# Substitutions in a minibinder against a Streptomyces TetR family regulator

The target is a TetR family transcriptional regulator C-terminal domain-containing protein from Streptomyces.

Target sequence: MDSFAALHQWADSYIASQDMLRGGCTFGSLAAEVVKAEPSHRDAVADGFERWQALFRRGLSKMRERGELRPEADPAALAHLLTAAFQGGALLDQAAEDSTPLRDALYGALAYIESLAVEG

Starting binder sequence: MTLSKEEIKRLVEEIIEEALKAIEKRGLTPDEEMMFFFEAVAALISKRMKDATADSKGKALERFMKYLRKKEEEQ

Predicted structure:
């Protein structure tokens, strides 16, 4: 995911996929449950989150390297934002049984990332 | 309910297969597939193992993470 178009496509695909995910916990909710029961599961949980964050971070780093993001853009911080947005948004979606909160969280995060684009 | 190691193994294999079918035919890129696959597995652990202990769910998650590492080593 190394372009604005790819990030938007992923976000739209994730929103459209909520029907297949409903009835279960988000990864973050499952992670909290299992670590609370047995702290030794923490490494597997951290590895799971890192896989998502690394994917975003690498894509955003390539965009900055190509001059598509301003030099001061921080791919690691933006990866945290995207991860929090889709995990938190999915939690709100499940609670409301409605994709509006997830859509708002994802598009808000993408709008912020786009605000760091190099202007033509 | 506490599940045995063999019960967890079979359940995780079934969950992985079901999750792969759930993301099939969605026209996803490899990156998108990784993202959705991981979330789909988490959702299925929650649903399929709702009567299991939280520790059994954690062991299922650990087995899934081991599966992912093995797949990455094969690439």
């Amino acid at each position: 995911m190394d372009s604005f178009a790819a990030l938007h496509q992923w976000a739209d695909s994730y929103i459209a996929s909520q029907d297949m995910l409903r009835g279960g916990c988000t990864f973050g909710s499952l992670a909290a449950e299992v670590v609370k029961a047995e702290p030794s599961h923490r490494d597997a949980v951290a590895d799971g989150f890192e896989r998502w964050q690394a994917l975003f971070r690498r894509g955003l780093s390539k965009m900055r390297e190509r001059g598509e993001l301003r030099p001061e853009a921080d791919p690691a911080a933006l990866a945290h934002l995207l991860t929090a947005a889709f995990q938190g948004g999915a939690l709100l979606d499940q609670a409301a049984e409605d994709s509006t909160p997830l859509r708002d969280a994802l598009y808000g995060a993408l709008a912020y990332i786009e605000s760091l684009a190099v202007e033509g | 309910m506490t599940l045995s190691k063999e019960e967890i193994k079979r359940l995780v294999e079934e969950i992985i297969e079901e999750a792969l079918k759930a993301i099939e035919k969605r026209g996803l890129t490899p990156d998108e597939e990784m993202m959705f696959f991981f979330e789909a597995v988490a959702a299925l652990i929650s649903k399929r193992m709702k009567d299991a202990t939280a520790d059994s769910k954690g062991k299922a998650l650990e087995r899934f993470m081991k599966y992912l590492r093995k797949k990455e080593e094969e690439q």

All structures and effects on binding described here are computed predictions, not laboratory measurements.

## 1. I23V + A54S

With I23V + A54S, predicted binding is essentially unchanged from the starting design, which remains the reference. Binder position 23, in helix 1, makes no stable target contact as isoleucine or valine. In helix 3, Ser54 keeps the alanine's contact with target Glu33 and adds a hydrogen bond to it, without evident benefit.

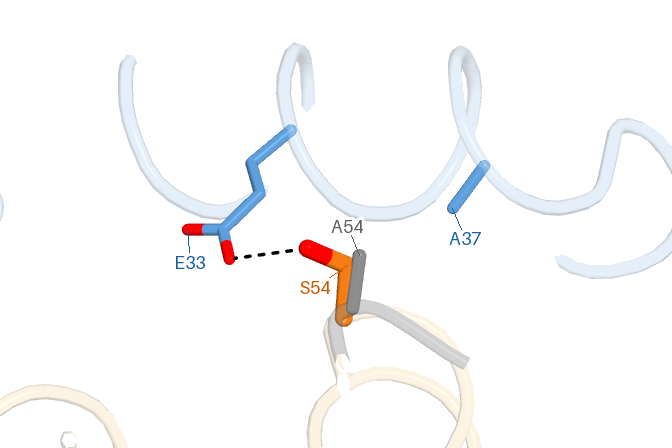
A54S near target Glu33 and Ala37, with the old side chain in gray, the new one in orange and target residues in blue. The close-ups each come from a single predicted structure, whose polar contacts are dashed; a bond that most other predictions lack is treated as absent in the text.

## 2. K57I

K57I is expected to reduce affinity and is not retained. Lys57, in binder helix 3, lies against target Leu30 and forms a salt bridge with target Glu33. Isoleucine keeps the Leu30 contact and reaches target Val34, but the added nonpolar contact apparently cannot replace the charge pair.

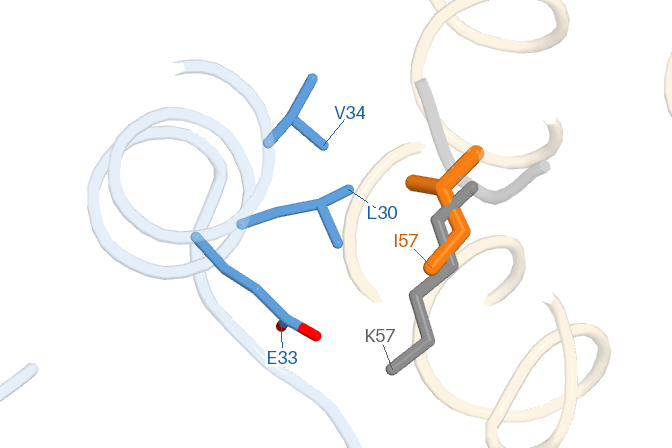
K57I with target Leu30, Glu33 and Val34.

## 3. F36L

Predicted affinity is higher with F36L, and this variant becomes the reference. In binder helix 2, Phe36 meets target Ser13, Tyr14, Ser17 and Met20. Leucine gives up Ser13 and Tyr14 but reaches target Leu21, while binder Glu39 gains contact with Tyr14. A smaller hydrophobic side chain may let the helix settle better against this surface.

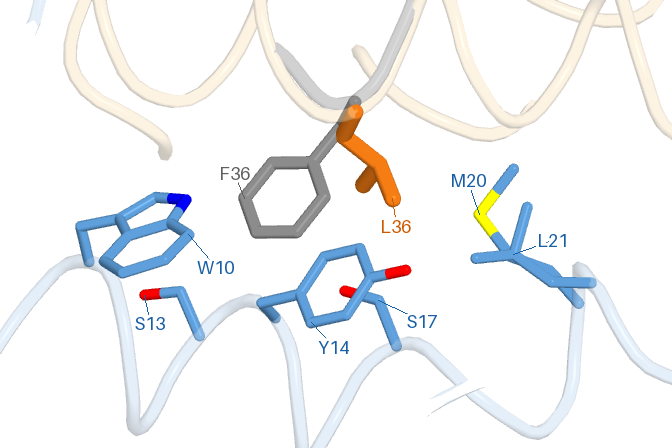
F36L with target Trp10, Ser13, Tyr14, Ser17, Met20 and Leu21.

## 4. D55N

D55N leaves predicted binding about the same, so the reference stands. Asn55, in binder helix 3, contacts target Glu38 and hydrogen-bonds to target His41 as aspartate does, although a backbone hydrogen bond to His41 disappears. The negative charge seems dispensable here.

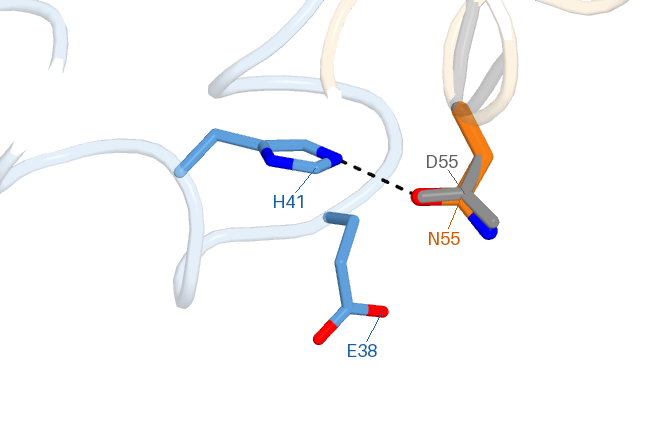
D55N with target Glu38 and His41.

## 5. M35I + K59T

M35I + K59T gives a large predicted loss and is discarded. Binder Met35 sits in a hydrophobic pocket formed by target Met1, Trp10, Trp52, Leu55, Phe56 and Phe86, whereas binder Lys59 only grazes target His41. The variant cannot be placed reliably on the target, so its contacts offer no explanation and neither substitution can be singled out.

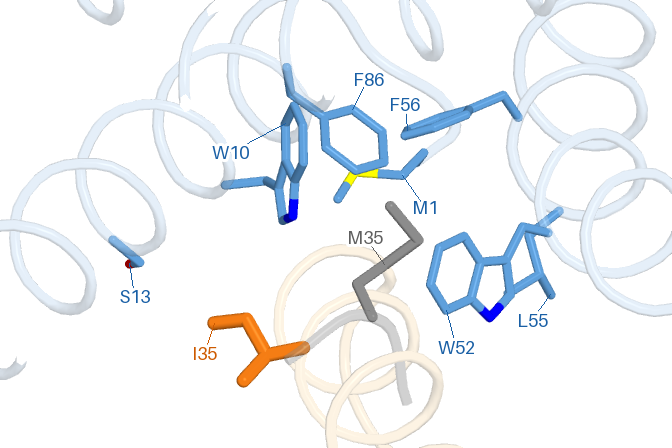
M35I with target Met1, Trp10, Ser13, Trp52, Leu55, Phe56 and Phe86.

## 6. F38Y + E62S

For F38Y + E62S, predicted affinity is lower, and the reference is kept. Binder Phe38 lies against target Phe27, Gly48 and Trp52; tyrosine loses Phe27 and meets target Arg51 instead. Binder Ser62 lacks the hydrogen bond that glutamate makes to target His41. Either a hydroxyl in a largely nonpolar site or the shortened polar side chain could be responsible.

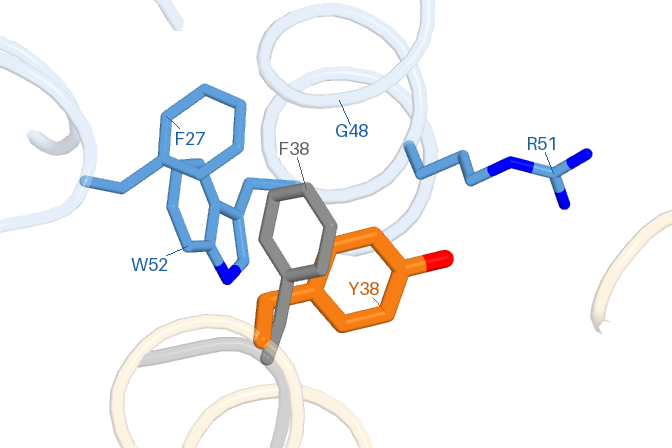
F38Y with target Phe27, Gly48, Arg51 and Trp52.

## 7. R26V + G58S

R26V + G58S is expected to reduce affinity sharply and is dropped. Arg26, in binder helix 1, forms a salt bridge with target Asp19, hydrogen-bonds to target Ser17 and rests against target Met20. Short, uncharged valine keeps none of this. Binder Ser58 gains contact with target Val34 and a hydrogen bond to target His41, but may crowd a spot where glycine fits easily.

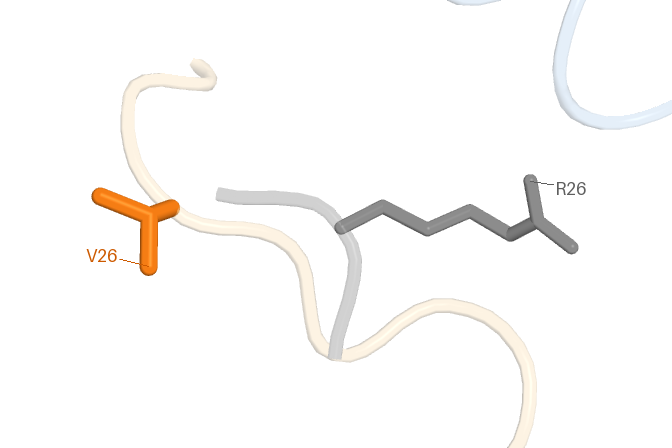
R26V, with the old binder superimposed on the new pose and no target residue near enough to draw.

## 8. E32D + M34Q

Predicted binding is about unchanged by E32D + M34Q, which is not adopted. In binder helix 2, the shorter Asp32 stays against target Trp10 but loses the hydrogen bond to target Gln9. Gln34 gives up methionine's contact with target Leu55 and only brushes target Arg51. Neither lost interaction appears essential.

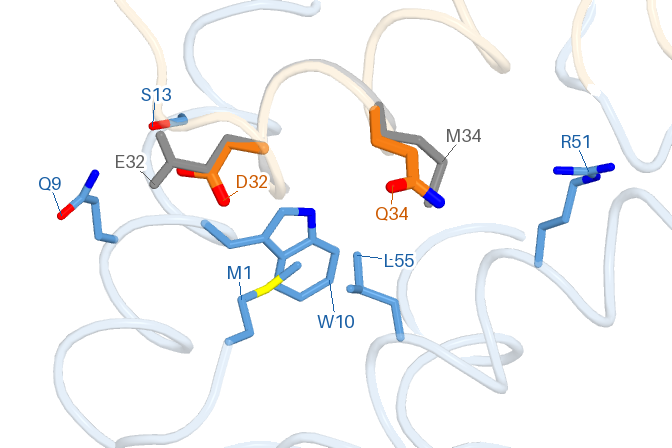
E32D + M34Q with target Met1, Gln9, Trp10, Ser13, Arg51 and Leu55.

## 9. D31R + E72T

D31R + E72T brings a predicted loss, leaving the reference in place. Binder Asp31 hydrogen-bonds to the backbone of target Met1 and contacts target Leu55, while the longer, positive arginine only skims Met1. In helix 3, Thr72 cannot form glutamate's salt bridge with target Arg51. Both substitutions remove an acidic side chain and its polar interaction, so either may contribute.

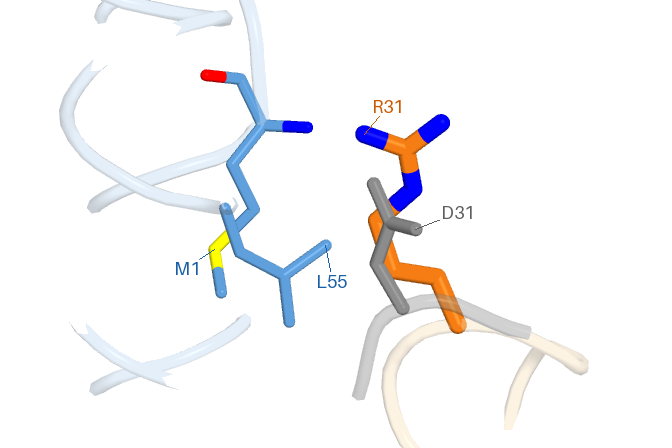
D31R with target Met1 and Leu55.

## 10. L36S + G58T

Predicted affinity is much lower with L36S + G58T, and the variant is set aside. Small, polar Ser36 abandons the leucine's contacts with target Ser17, Met20 and Leu21, and binder Arg26 loses its salt bridge to target Asp19. Binder Thr58 hydrogen-bonds to target His41, as serine does in variant 7. Lost hydrophobic contact at position 36 and added bulk at position 58 are both plausible causes.

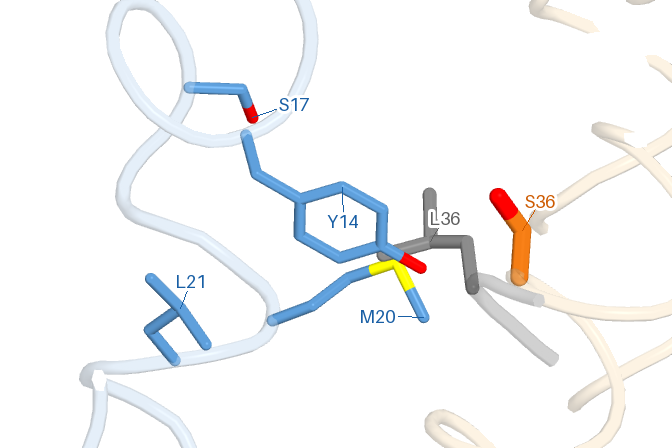
L36S with target Tyr14, Ser17, Met20 and Leu21.

## 11. A22G + E32P

With A22G + E32P, predicted binding is reduced, and the reference stays. Binder position 22 is only marginally near target Met20 before and after. Pro32 loses glutamate's contacts with target Gln9 and Trp10, and neighboring binder Asp31 loses its nonpolar contacts with target Met1 and Leu55. Since aspartate is tolerated without the Gln9 bond, the cause may be separation from Trp10 or the tendency of proline and glycine to disturb helices.

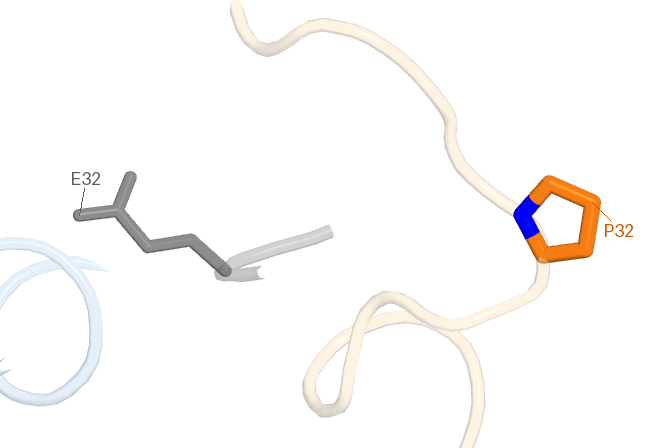
E32P, with the old binder superimposed on the new pose and no target residue near enough to draw.

## 12. M35I + A43S

M35I + A43S is expected to enhance affinity and becomes the reference. Binder Ile35 occupies the same hydrophobic pocket as methionine, exchanging target Met1 for Tyr14. Binder Ser43 keeps alanine's contact with target Leu21, loses target Gly24 and adds a hydrogen bond to the Leu21 backbone. This variant alone cannot apportion the gain, but it suggests that the predicted loss in variant 5 stems from K59T or that particular pairing.

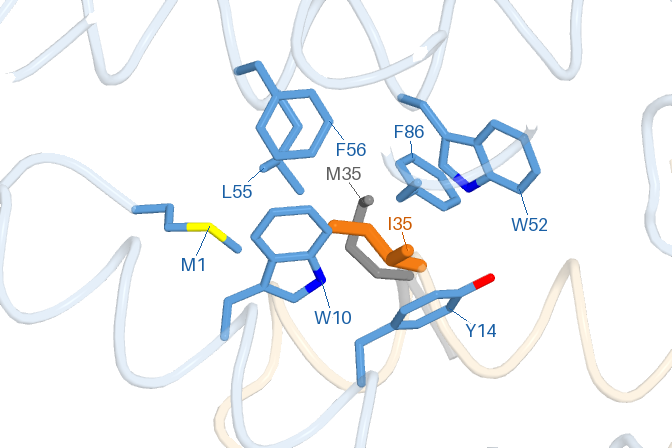
M35I with target Met1, Trp10, Tyr14, Trp52, Leu55, Phe56 and Phe86.

## 13. F38M + D55N

F38M + D55N yields a predicted gain and is carried forward as the reference. Binder Met38 meets the same target residues as the phenylalanine it replaces: Phe27, Gly48, Arg51 and Trp52. Binder Asn55 likewise preserves contact with target Glu38 and His41, so the contacts do not explain the result. Because D55N alone is neutral in an earlier background, a better fit of flexible methionine is the likelier cause.

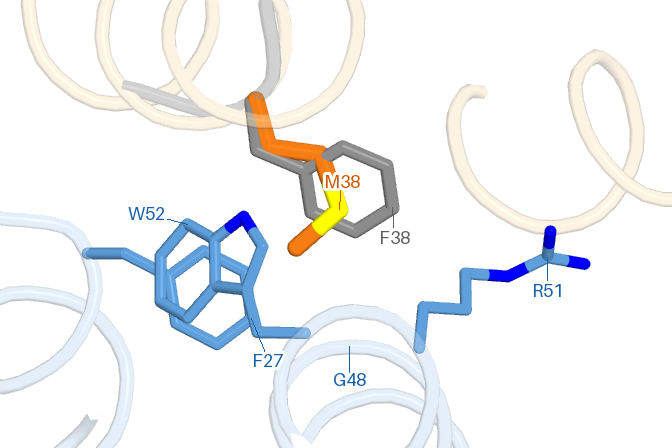
F38M with target Phe27, Gly48, Arg51 and Trp52.

## 14. I8V + I35M

I8V + I35M makes no appreciable difference to predicted affinity, and the reference is retained. Binder position 8 has no stable target contact in either form. Restored Met35 trades target Tyr14 for Met1 and regains a backbone hydrogen bond to target Trp52, while the rest of its pocket contacts persist.

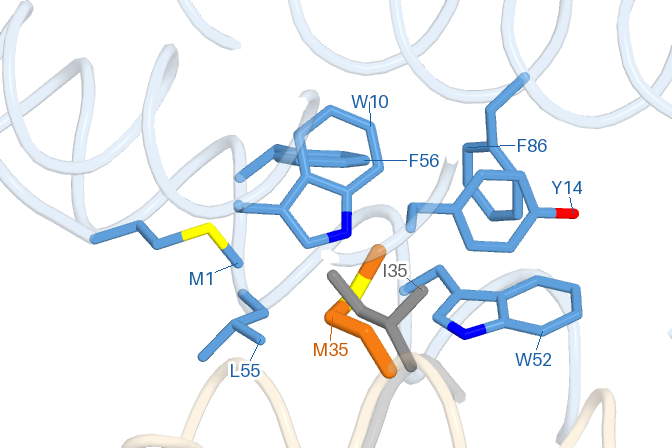
I35M with target Met1, Trp10, Tyr14, Trp52, Leu55, Phe56 and Phe86.

## 15. I35M

With I35M alone, predicted binding is again about unchanged, so the binder keeps Ile35. Methionine makes the same pocket contacts as in variant 14. The near equivalence of these hydrophobic side chains points to A43S as the source of the predicted gain in variant 12, although the background now differs.

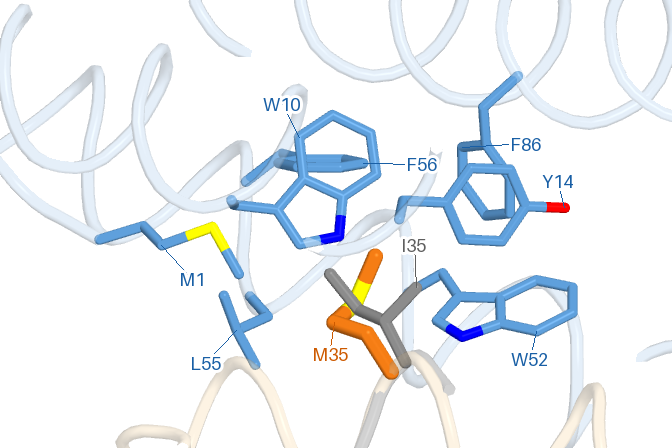
I35M alone, with target Met1, Trp10, Tyr14, Trp52, Leu55, Phe56 and Phe86.

## 16. I35F

I35F leaves predicted affinity roughly level and is not adopted. Binder Phe35 contacts target Trp10, Trp52, Leu55, Phe56 and Phe86 as isoleucine does, and reaches Met1 in place of Tyr14. The pocket seems to accept an aromatic ring without rewarding the extra size.

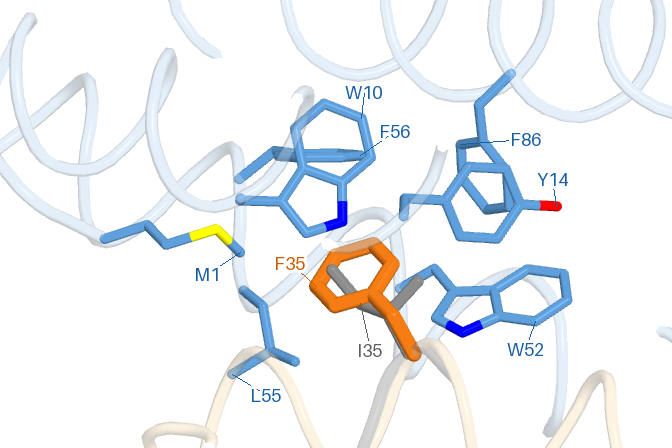
I35F with target Met1, Trp10, Tyr14, Trp52, Leu55, Phe56 and Phe86.

## 17. G58E + R69G

G58E + R69G produces a large predicted loss and is not kept. In the reference, binder Gly58 lies just within reach of target Val34 and His41, and binder Arg69 forms a salt bridge with target Asp47. No reliable bound arrangement emerges for the variant. Glycine cannot preserve that charge pair and may loosen helix 3, while glutamate may be too bulky at position 58.

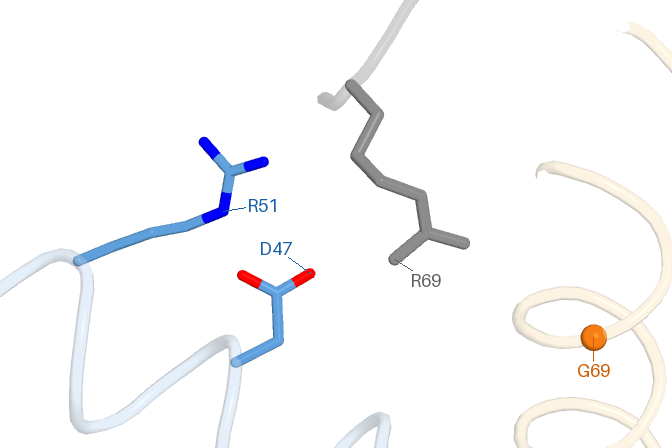
R69G with target Asp47 and Arg51, the variant superimposed on the earlier design's pose.

## Final design

The best design is variant 13, which carries M35I + F36L + F38M + A43S + D55N. Its interface is modelled with confidence, and its predicted binding is much improved over the start.

Final binder sequence: MTLSKEEIKRLVEEIIEEALKAIEKRGLTPDEEMILFMEAVASLISKRMKDATANSKGKALERFMKYLRKKEEEQ

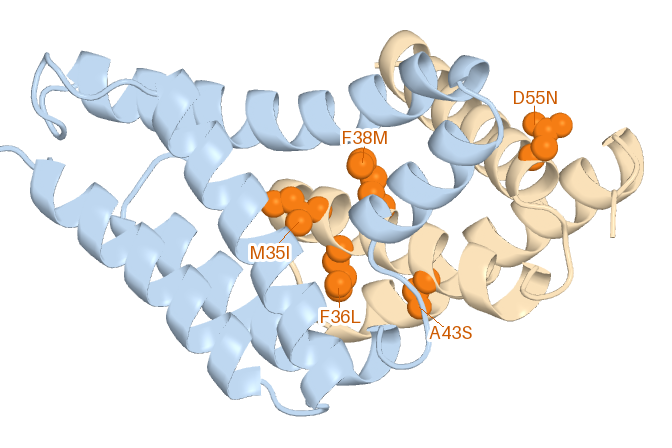
The whole final complex, with the target in pale blue, the binder in pale orange and side chains that differ from the start as orange spheres.

## What the predictions favor

The predictions favor a hydrophobic face on binder helix 2. Position 35 fills the pocket around target Trp10, Trp52 and Phe86 about equally well as isoleucine, methionine or phenylalanine. Leucine suits position 36, against target Met20 and Leu21, and methionine appears to suit position 38, against target Phe27 and Trp52. Serine at binder position 43 offers a hydrogen bond to the target backbone. Binder Glu39, never substituted, hydrogen-bonds to target Tyr14, Gln87 and the Phe27 backbone.

Around this core, the predictions favor complementary charges: binder Lys57 with target Glu33, Arg26 with target Asp19, Arg69 with target Asp47, and Glu72 with target Arg51. Only Lys57 is tested in isolation. Binder Asp31 and Glu62 also seem worth keeping for their hydrogen bonds, whereas position 55 accepts aspartate or asparagine.

Beyond breaking those pairs, the apparent risks in the binder are serine at 36, tyrosine at 38, proline at 32, threonine at 59 and anything larger than glycine at 58. Each appears only alongside another substitution, so these cautions remain inferences, although every variant that replaces Gly58 shows a large predicted loss.